# Mutating a nanobody against a Flavobacteriaceae endonuclease

The target is an endonuclease from Flavobacteriaceae, possibly a single domain of it.

Target sequence: MKKSHVYFMTNKNNTVIYIGVTANLLKRVYEHKTKKYKSAFTSKYNCDKLVYFEEYSDITQAITREKQLKAGNRKKRKV

Starting nanobody, numbered sequentially rather than by an antibody scheme: QVQLQESGGGLVQPGGSLRLSCIASGRTSSIVAMGWFRQVPGKERTFVSGIRWRGTTTYYVNSVKGRFTISRDRAKNTVYLQMNSLKPEDTAVYYCAALLLGAYGPYWGQGTQVTVSS

Here is the predicted structure of the unmutated complex.
Amino acid sequence: MKKSHVYFMTNKNNTVIYIGVTANLLKRVYEHKTKKYKSAFTSKYNCDKLVYFEEYSDITQAITREKQLKAGNRKKRKV
Amino acid sequence: QVQLQESGGGLVQPGGSLRLSCIASGRTSSIVAMGWFRQVPGKERTFVSGIRWRGTTTYYVNSVKGRFTISRDRAKNTVYLQMNSLKPEDTAVYYCAALLLGAYGPYWGQGTQVTVSS
Repeated sequence: MKKSHVYFMTNKNNTVIYIGVTANLLKRVYEHKTKKYKSAFTSKYNCDKLVYFEEYSDITQAITREKQLKAGNRKKRKV
Repeated sequence: QVQLQESGGGLVQPGGSLRLSCIASGRTSSIVAMGWFRQVPGKERTFVSGIRWRGTTTYYVNSVKGRFTISRDRAKNTVYLQMNSLKPEDTAVYYCAALLLGAYGPYWGQGTQVTVSS
């Protein structure tokens, strides 16, 4: 089975957070850094610092986790 | 925050083999993945292979699957790329890359030339 990751990218000041899913973390972070997706959120807000990731046994589990994190961001912070 | 040193490049005939090594030094405790990219003159670097630093997950671009094998030795802070059944299309400068948690993009080595020619 191919592993997948939910990952967080942020800007210099840690004020903007991008949450993504990838099967290839090293390649994906390089793509964000080189602005392969020039109109993408991470390029617009300079989210090119990797600050968190979780590993899952397949992409479906990672997508489910991504949706939980995006829907419940407030519950995951220590508020 | 890390320094990367590649070795093992060279000239080889089609069908031959080479083994690349990359030693990491410095703040290696933050490494989450290491791998290899390659670049031909006038083109962008492209992904070749990667490995999660803690765990067993490996990644390959389709054109090298079955021919290249990535591995690592965490005690030596070293990643390896075994390249078999080499083709002229594999000719490039190969760059070691390390992905660190809390840092910007991959860190890079200086590159090692691989040339596949008769």

All structures and binding effects here are computed predictions, and none has been measured.

## Candidate 1

Relative to the running best, the starting nanobody, G35->N, T57->Y, L99->Y and L101->M make the predicted interaction much weaker. Originally, CDR3's L99 nestles among target L25, L26, V29 and L50, while L101 covers target strand residues L50, V51 and F53. G35 in CDR1 grazes target L26, and T57 in CDR2 meets target K3. The variant has no reliable placement, so crowding by larger side chains is only a guess.

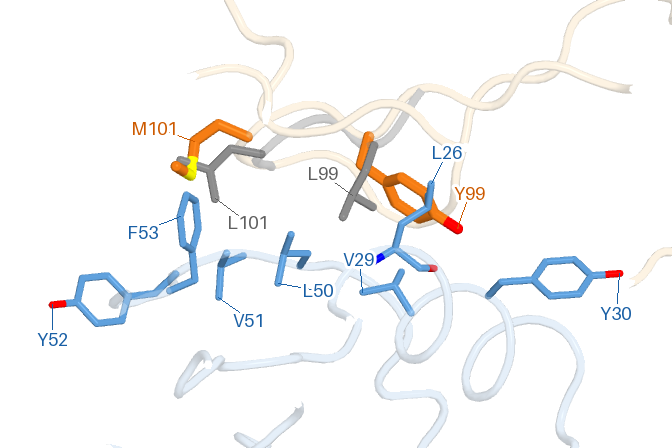
L99->Y and L101->M, overlaid on the earlier pose near target L26, V29, L50 and F53, with old side chains gray, new ones orange and target residues blue. Only one of the repeated predictions is pictured each time, with dashes for its possible hydrogen bonds; the text goes by what most predictions agree on, which may be fewer bonds.

## Candidate 2

Our calculations indicate that R52->Y, L99->F and Y104->T disfavor complex formation. R52 in CDR2 hydrogen-bonds to target H5, lies against F53 and forms a salt bridge with E55. Tyrosine reaches target H5, L25 and L26 but cannot pair charges. F99 loses target L25 and L50. Either loss might outweigh the new backbone hydrogen bond from CDR3's T104 to target K33.

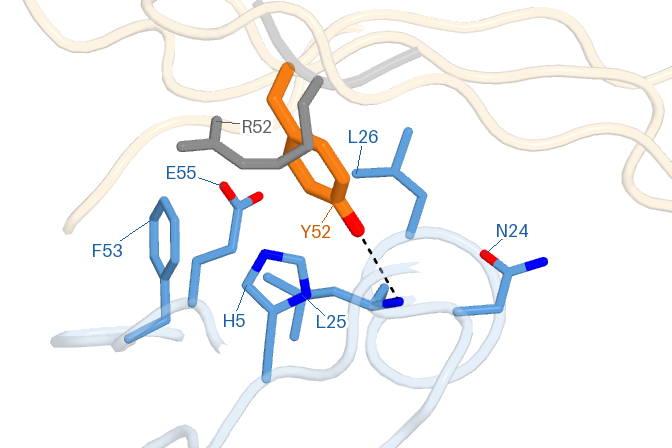
R52->Y beside target H5, L25, L26, F53 and E55.

## Candidate 3

Binding-wise, the Y59->N variant is predicted to be improved. This CDR2 tyrosine simply rests against target loop residues A23 and N24. Asparagine keeps the N24 contact and hydrogen-bonds to the A23 backbone, suggesting that a short polar group suits this loop better than a ring. The mutation is carried forward.

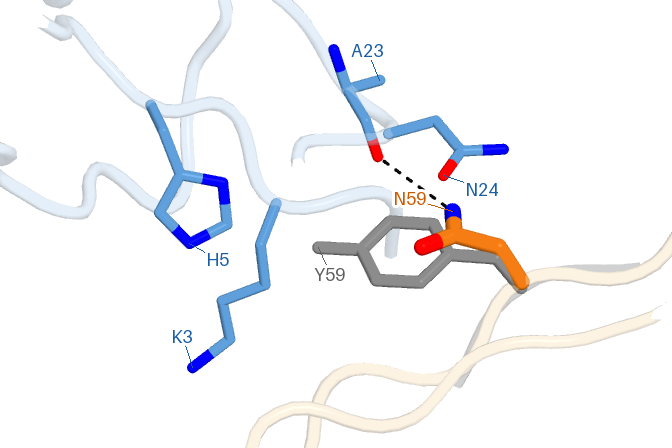
Y59->N beside target A23 and N24.

## Candidate 4

Introducing V32->I, M34->F, N59->F and L101->M into the binder greatly lowers its predicted affinity. In CDR1, I32 meets target F53 as valine does, and position 34 stays marginal. M101 adds target Y52, but F59 cannot hydrogen-bond to target A23, and framework E44 loses its salt bridge with target K36. The lost polar contacts may contribute.

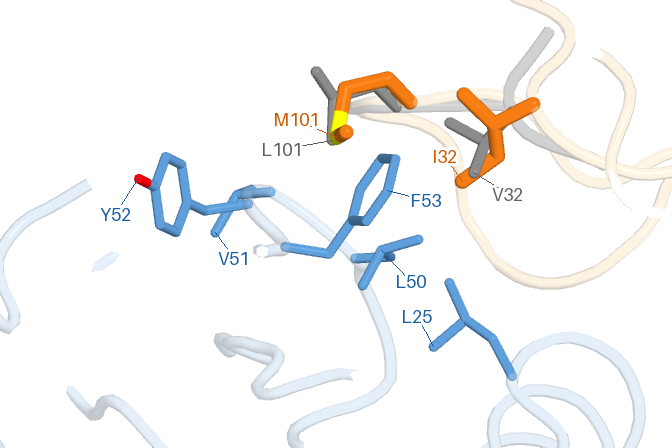
L101->M and V32->I near target L50, V51, Y52 and F53.

## Candidate 5

The predicted affinity conferred by G50->L, T57->V, N59->Q and L101->Q trails that of the running best by far. No trustworthy pose emerges. Valine cannot make the hydrogen bond that T57 now forms with target E55, and Q101 brings a polar group to a hydrophobic patch. CDR2's G50, close to target L26, may also lack room for leucine.

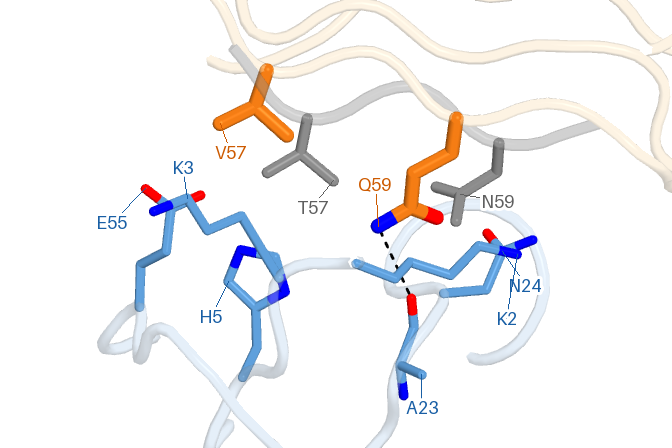
N59->Q and T57->V with target K3, A23, N24 and E55.

## Candidate 6

Given G35->I, A97->I and G105->V, the model expects greatly diminished binding. The nanobody docks differently, with I35 against target Y52 and V105 against target T15. CDR3 loses both A97's contact with target L26 and G105's backbone hydrogen bond to target D48. Branched side chains may not fit the original arrangement.

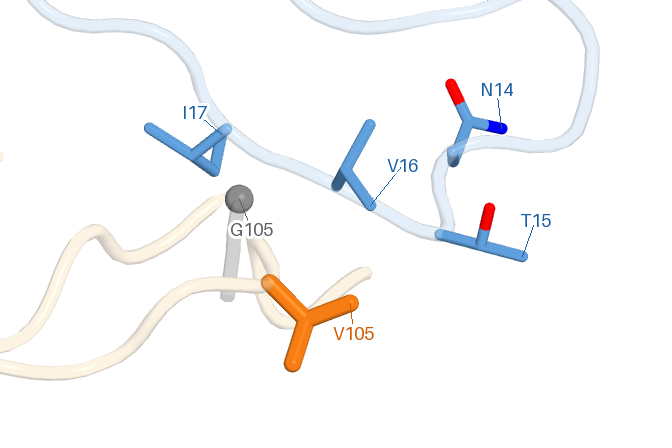
G105->V near target T15, with the old binder overlaid on the new pose.

## Candidate 7

Relative to the running best, T57->N, A103->P and P106->Y make the predicted interaction stronger. N57 trades the hydrogen bond to target E55 for bonds to the K3 and A23 backbone. In CDR3, Y106 extends along the target helix, touching L26, V29, Y30 and K33 and hydrogen-bonding to its backbone. P103 gives up alanine's backbone bond to target L50 but leans on K49 and may stiffen CDR3. All three are carried forward, their separate contributions unknown.

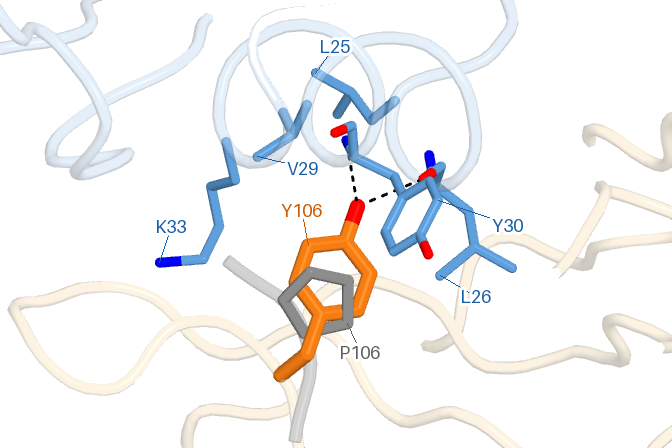
P106->Y along target L26, V29, Y30 and K33.

## Candidate 8

The calculations indicate that R52->T, L101->Y, P103->M and G105->S strongly disfavor complex formation. Short, neutral T52 hardly reaches target H5 or E55, and Y101 shifts from target L50 toward Y52. M103 adds target K12, and S105 hydrogen-bonds to the target's L50 backbone, but these gains apparently fail to compensate.

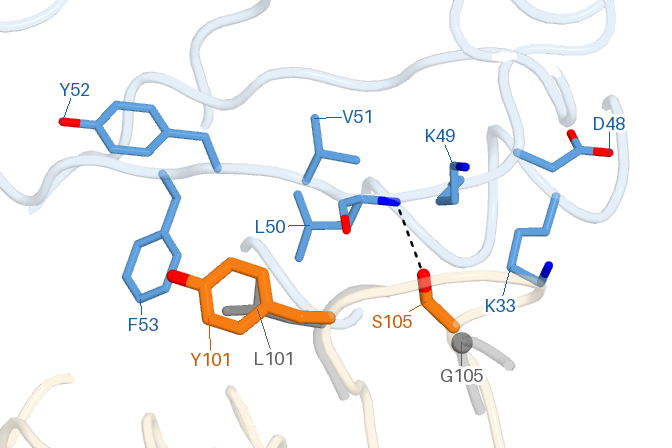
L101->Y and G105->S beside target K49, L50, V51, Y52 and F53.

## Candidate 9

Binding-wise, the G35->I, R52->L and Y104->D variant is predicted to be severely impaired. L52 retains target F53 but loses H5 and the E55 salt bridge. I35 presses on target L26 while framework F37 loses that contact, hinting at competition for space. Position 104 has no lasting target contact before or after.

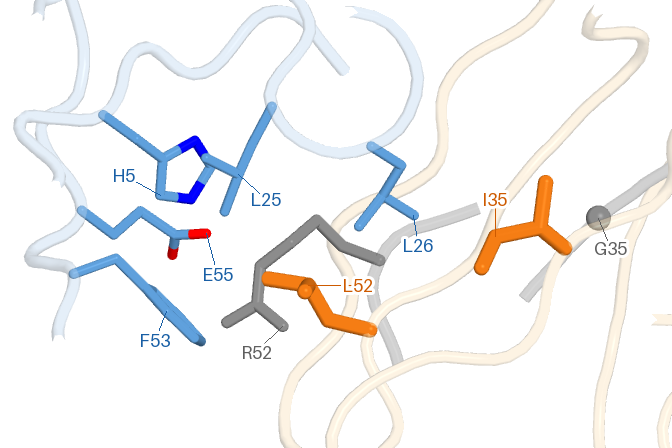
R52->L and G35->I near target H5, L26, F53 and E55.

## Candidate 10

Introducing R52->E, P103->L, G105->A and Y106->P sharply lowers predicted affinity. E52 still hydrogen-bonds to target H5 but puts a negative charge beside target E55, probably turning attraction into repulsion. P106 keeps target L26 and Y30 without tyrosine's hydrogen bonds, while L103 and A105 only skim the surface.

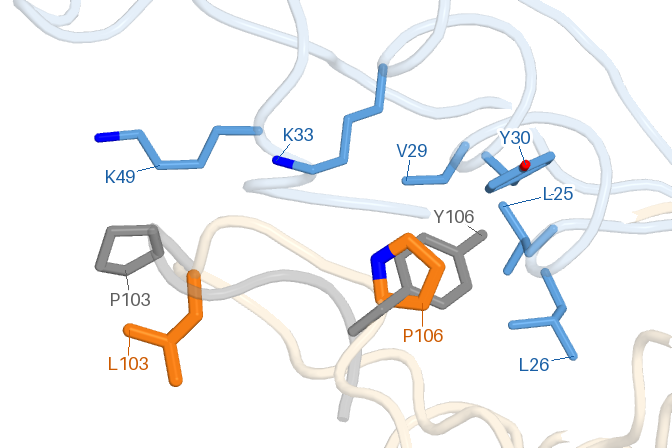
Y106->P and P103->L near target L26, Y30, K33 and K49.

## Candidate 11

The predicted affinity conferred by G35->I, N57->Q, L99->K and Y106->F falls short of the running best. The pose changes: I35, K99 and F106 gather around target F8, and Q57 moves to target E54 and E55. A charged lysine plausibly suits leucine's hydrophobic site poorly, although the other candidate with I35 and a new pose keeps L99, so the cause is unclear.

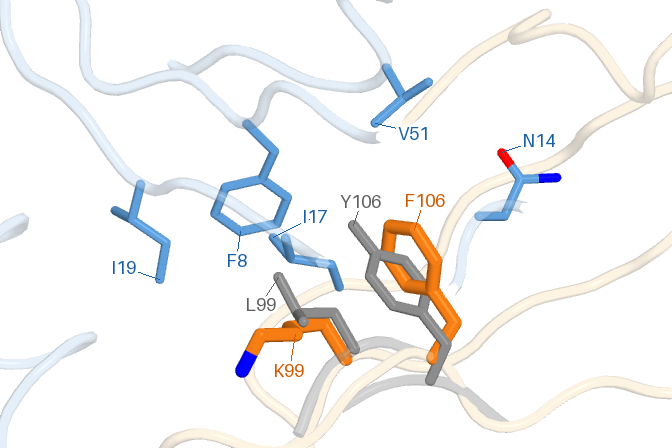
Y106->F and L99->K near target F8, I17 and V51, with the old binder overlaid on the new pose.

## Candidate 12

Given R52->Y, L99->I, P103->V and Y106->L, the model expects much poorer binding. The binder's Y52 hydrogen-bonds to target H5 and L25 but loses the E55 salt bridge. I99 no longer reaches target L50, V103 only brushes target K49, and L106 loses target L26 and the helix hydrogen bonds. Even hydrophobic replacements of similar size can change which residues meet.

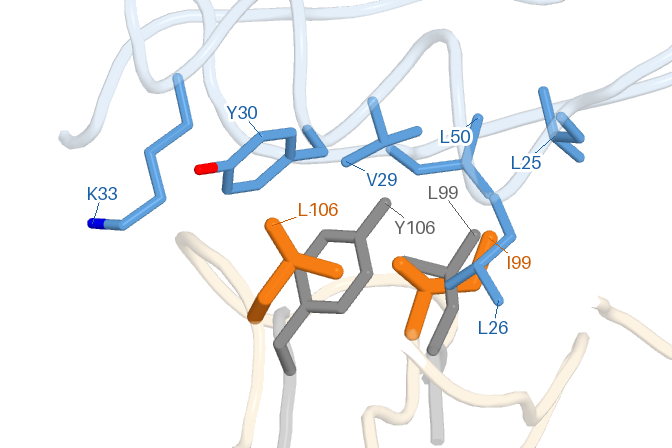
Y106->L and L99->I beside target L25, L26, V29, Y30 and L50.

## Candidate 13

Relative to the running best, A33->M, L100->Q, Y104->P and Y106->P make the predicted interaction stronger. In CDR1, M33 reaches target L25 as well as L26, extending the hydrophobic contact. P104 meets target K49 where tyrosine had no lasting contact, P106 lies against target Y30, K33 and T34, and Q100 remains peripheral. The prolines may hold CDR3 in a suitable shape. R52 loses target H5 but keeps E55.

All four mutations are carried forward. Y106->P also appears in candidate 10, a reminder that a group's outcome is no verdict on each member.

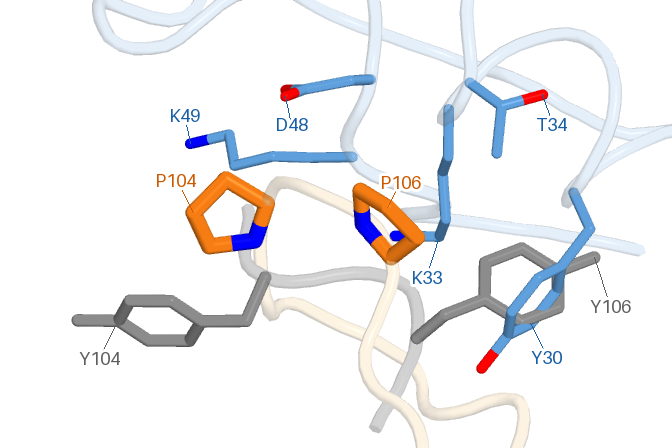
Y106->P and Y104->P near target Y30, K33, T34 and K49, with the old binder overlaid on the new pose.

## Candidate 14

Our calculations indicate that M34->I is roughly neutral toward complex formation. Both side chains make only marginal contact with target L26, so the interface probably feels little difference. The running best keeps methionine.

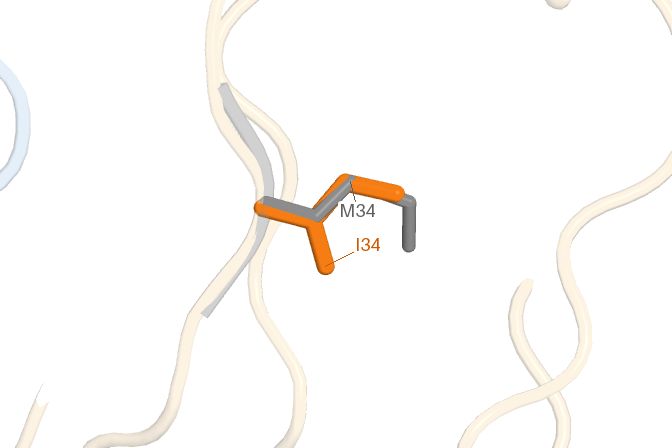
M34->I, with no target residue close enough to draw.

## Candidate 15

Binding-wise, the N57->G variant is predicted to be essentially unchanged. In the running best, N57 hydrogen-bonds to the target's M1 backbone and touches K3, whereas glycine scarcely meets either. These contacts at the possibly mobile chain end seem to be worth little. Asparagine stays.

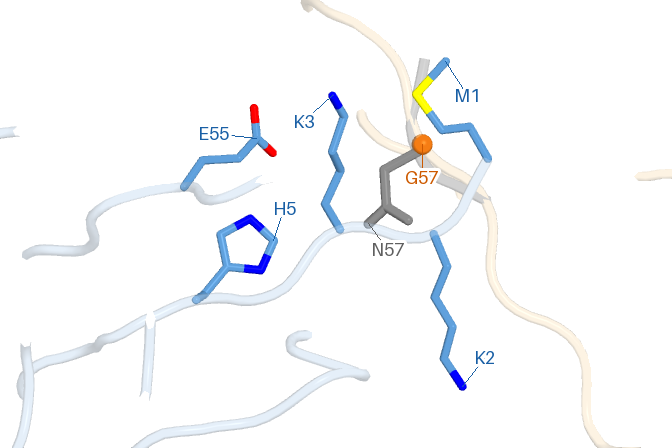
N57->G near target M1 and K3.

## Candidate 16

Introducing L101->Y, P104->K, P106->M and Y107->M lowers predicted affinity. Y101 covers the same target residues as leucine, and M106 gains target L26 and V29 while losing T34. K104 loses contact with target K49, another positive residue. Backbone hydrogen bonds from binder positions 98 and 107 to target Y30, and from 103 to target K33, disappear, suggesting that CDR3 sits less well.

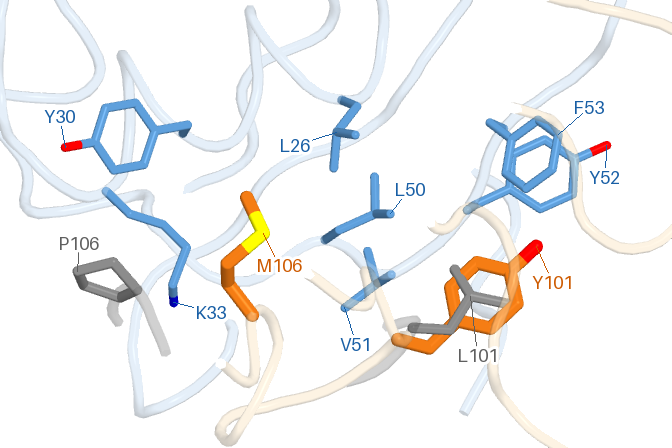
L101->Y and P106->M near target L26, Y30, K33, L50 and F53.

## Candidate 17

The predicted affinity conferred by N57->Y, A97->F, P104->R and Y107->M lies far below that of the running best. R104 gains a salt bridge with target D48, F97 adds target L26, and Y57 hydrogen-bonds to the target's A23 backbone. These gains do not explain the outcome. A possible cost is the loss of backbone hydrogen bonds from binder positions 98 and 107 to target Y30, and from G105 to target D48.

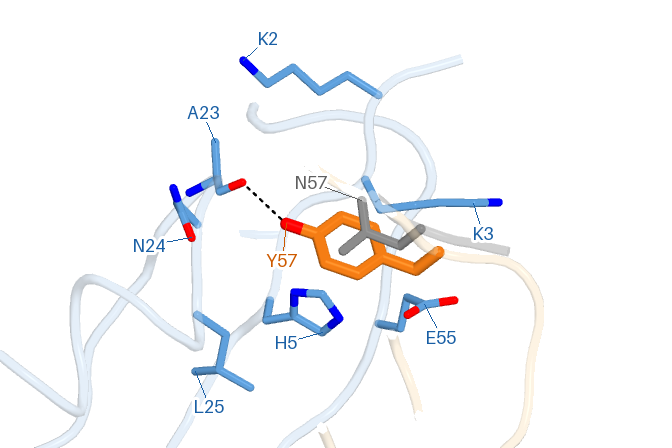
N57->Y near target K3, H5 and A23.

## Candidate 18

Given G50->F, R52->Y, N59->Y and P104->H, the model expects greatly diminished binding and finds no dependable pose. The mutations remove the charge that pairs with target E55, the amide that bonds to target A23 and the proline against target K49. As in candidate 5, a bulky residue at binder position 50 may crowd target L26.

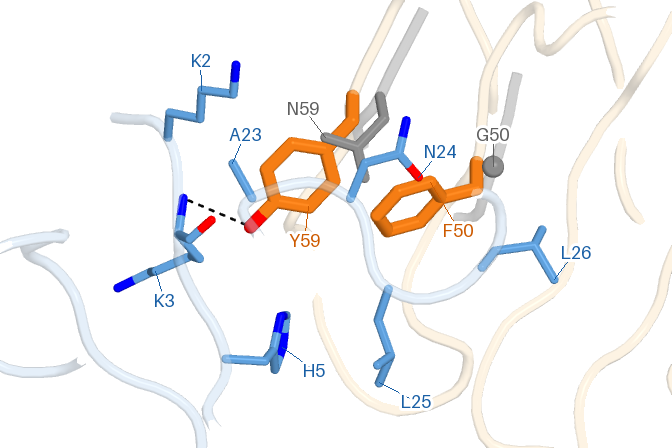
N59->Y and G50->F with target A23, N24 and L26.

## What this target wants from a binder

The best design overall is candidate 13, with a confidently modelled interface and far better predicted binding than the start. It carries A33->M, T57->N, Y59->N, L100->Q, A103->P and Y104->P, with position 106 back at proline.

Final sequence: QVQLQESGGGLVQPGGSLRLSCIASGRTSSIVMMGWFRQVPGKERTFVSGIRWRGTNTNYVNSVKGRFTISRDRAKNTVYLQMNSLKPEDTAVYYCAALQLGPPGPYWGQGTQVTVSS

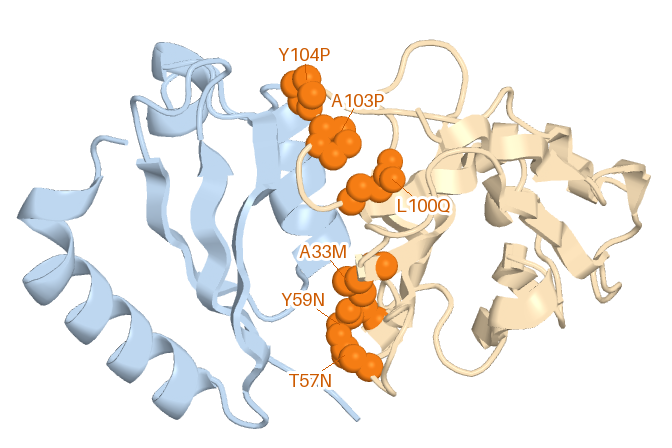
The final complex, with the target pale blue, the binder pale orange and side chains that differ from the start as orange spheres.

The predictions favor hydrophobic coverage of the target's helix and strand. Binder M33, L99 and framework F37, F47 and W108 cover the helix from L25 to Y30, while binder V32 and L101 cover the strand from L50 to F53. Leucine remains the preferred choice at 99 and 101, although neither is changed alone.

At the polar edge, they favor arginine at binder position 52, opposite target E55, and asparagine at 59, bonded to the target's A23 backbone. Only the latter gain is isolated by a single mutation. Position 57 tolerates glycine, and 34 tolerates isoleucine.

In CDR3, the favored design has prolines at 103, 104 and 106 and glycines at 102 and 105, with backbone hydrogen bonds to target Y30, K33, D48 and L50.

The predictions argue against enlarging binder G35 or G50, removing or reversing R52's charge, and trading CDR3's backbone hydrogen bonds for extra side-chain contacts. Because these warnings come from grouped mutations, they remain inferences.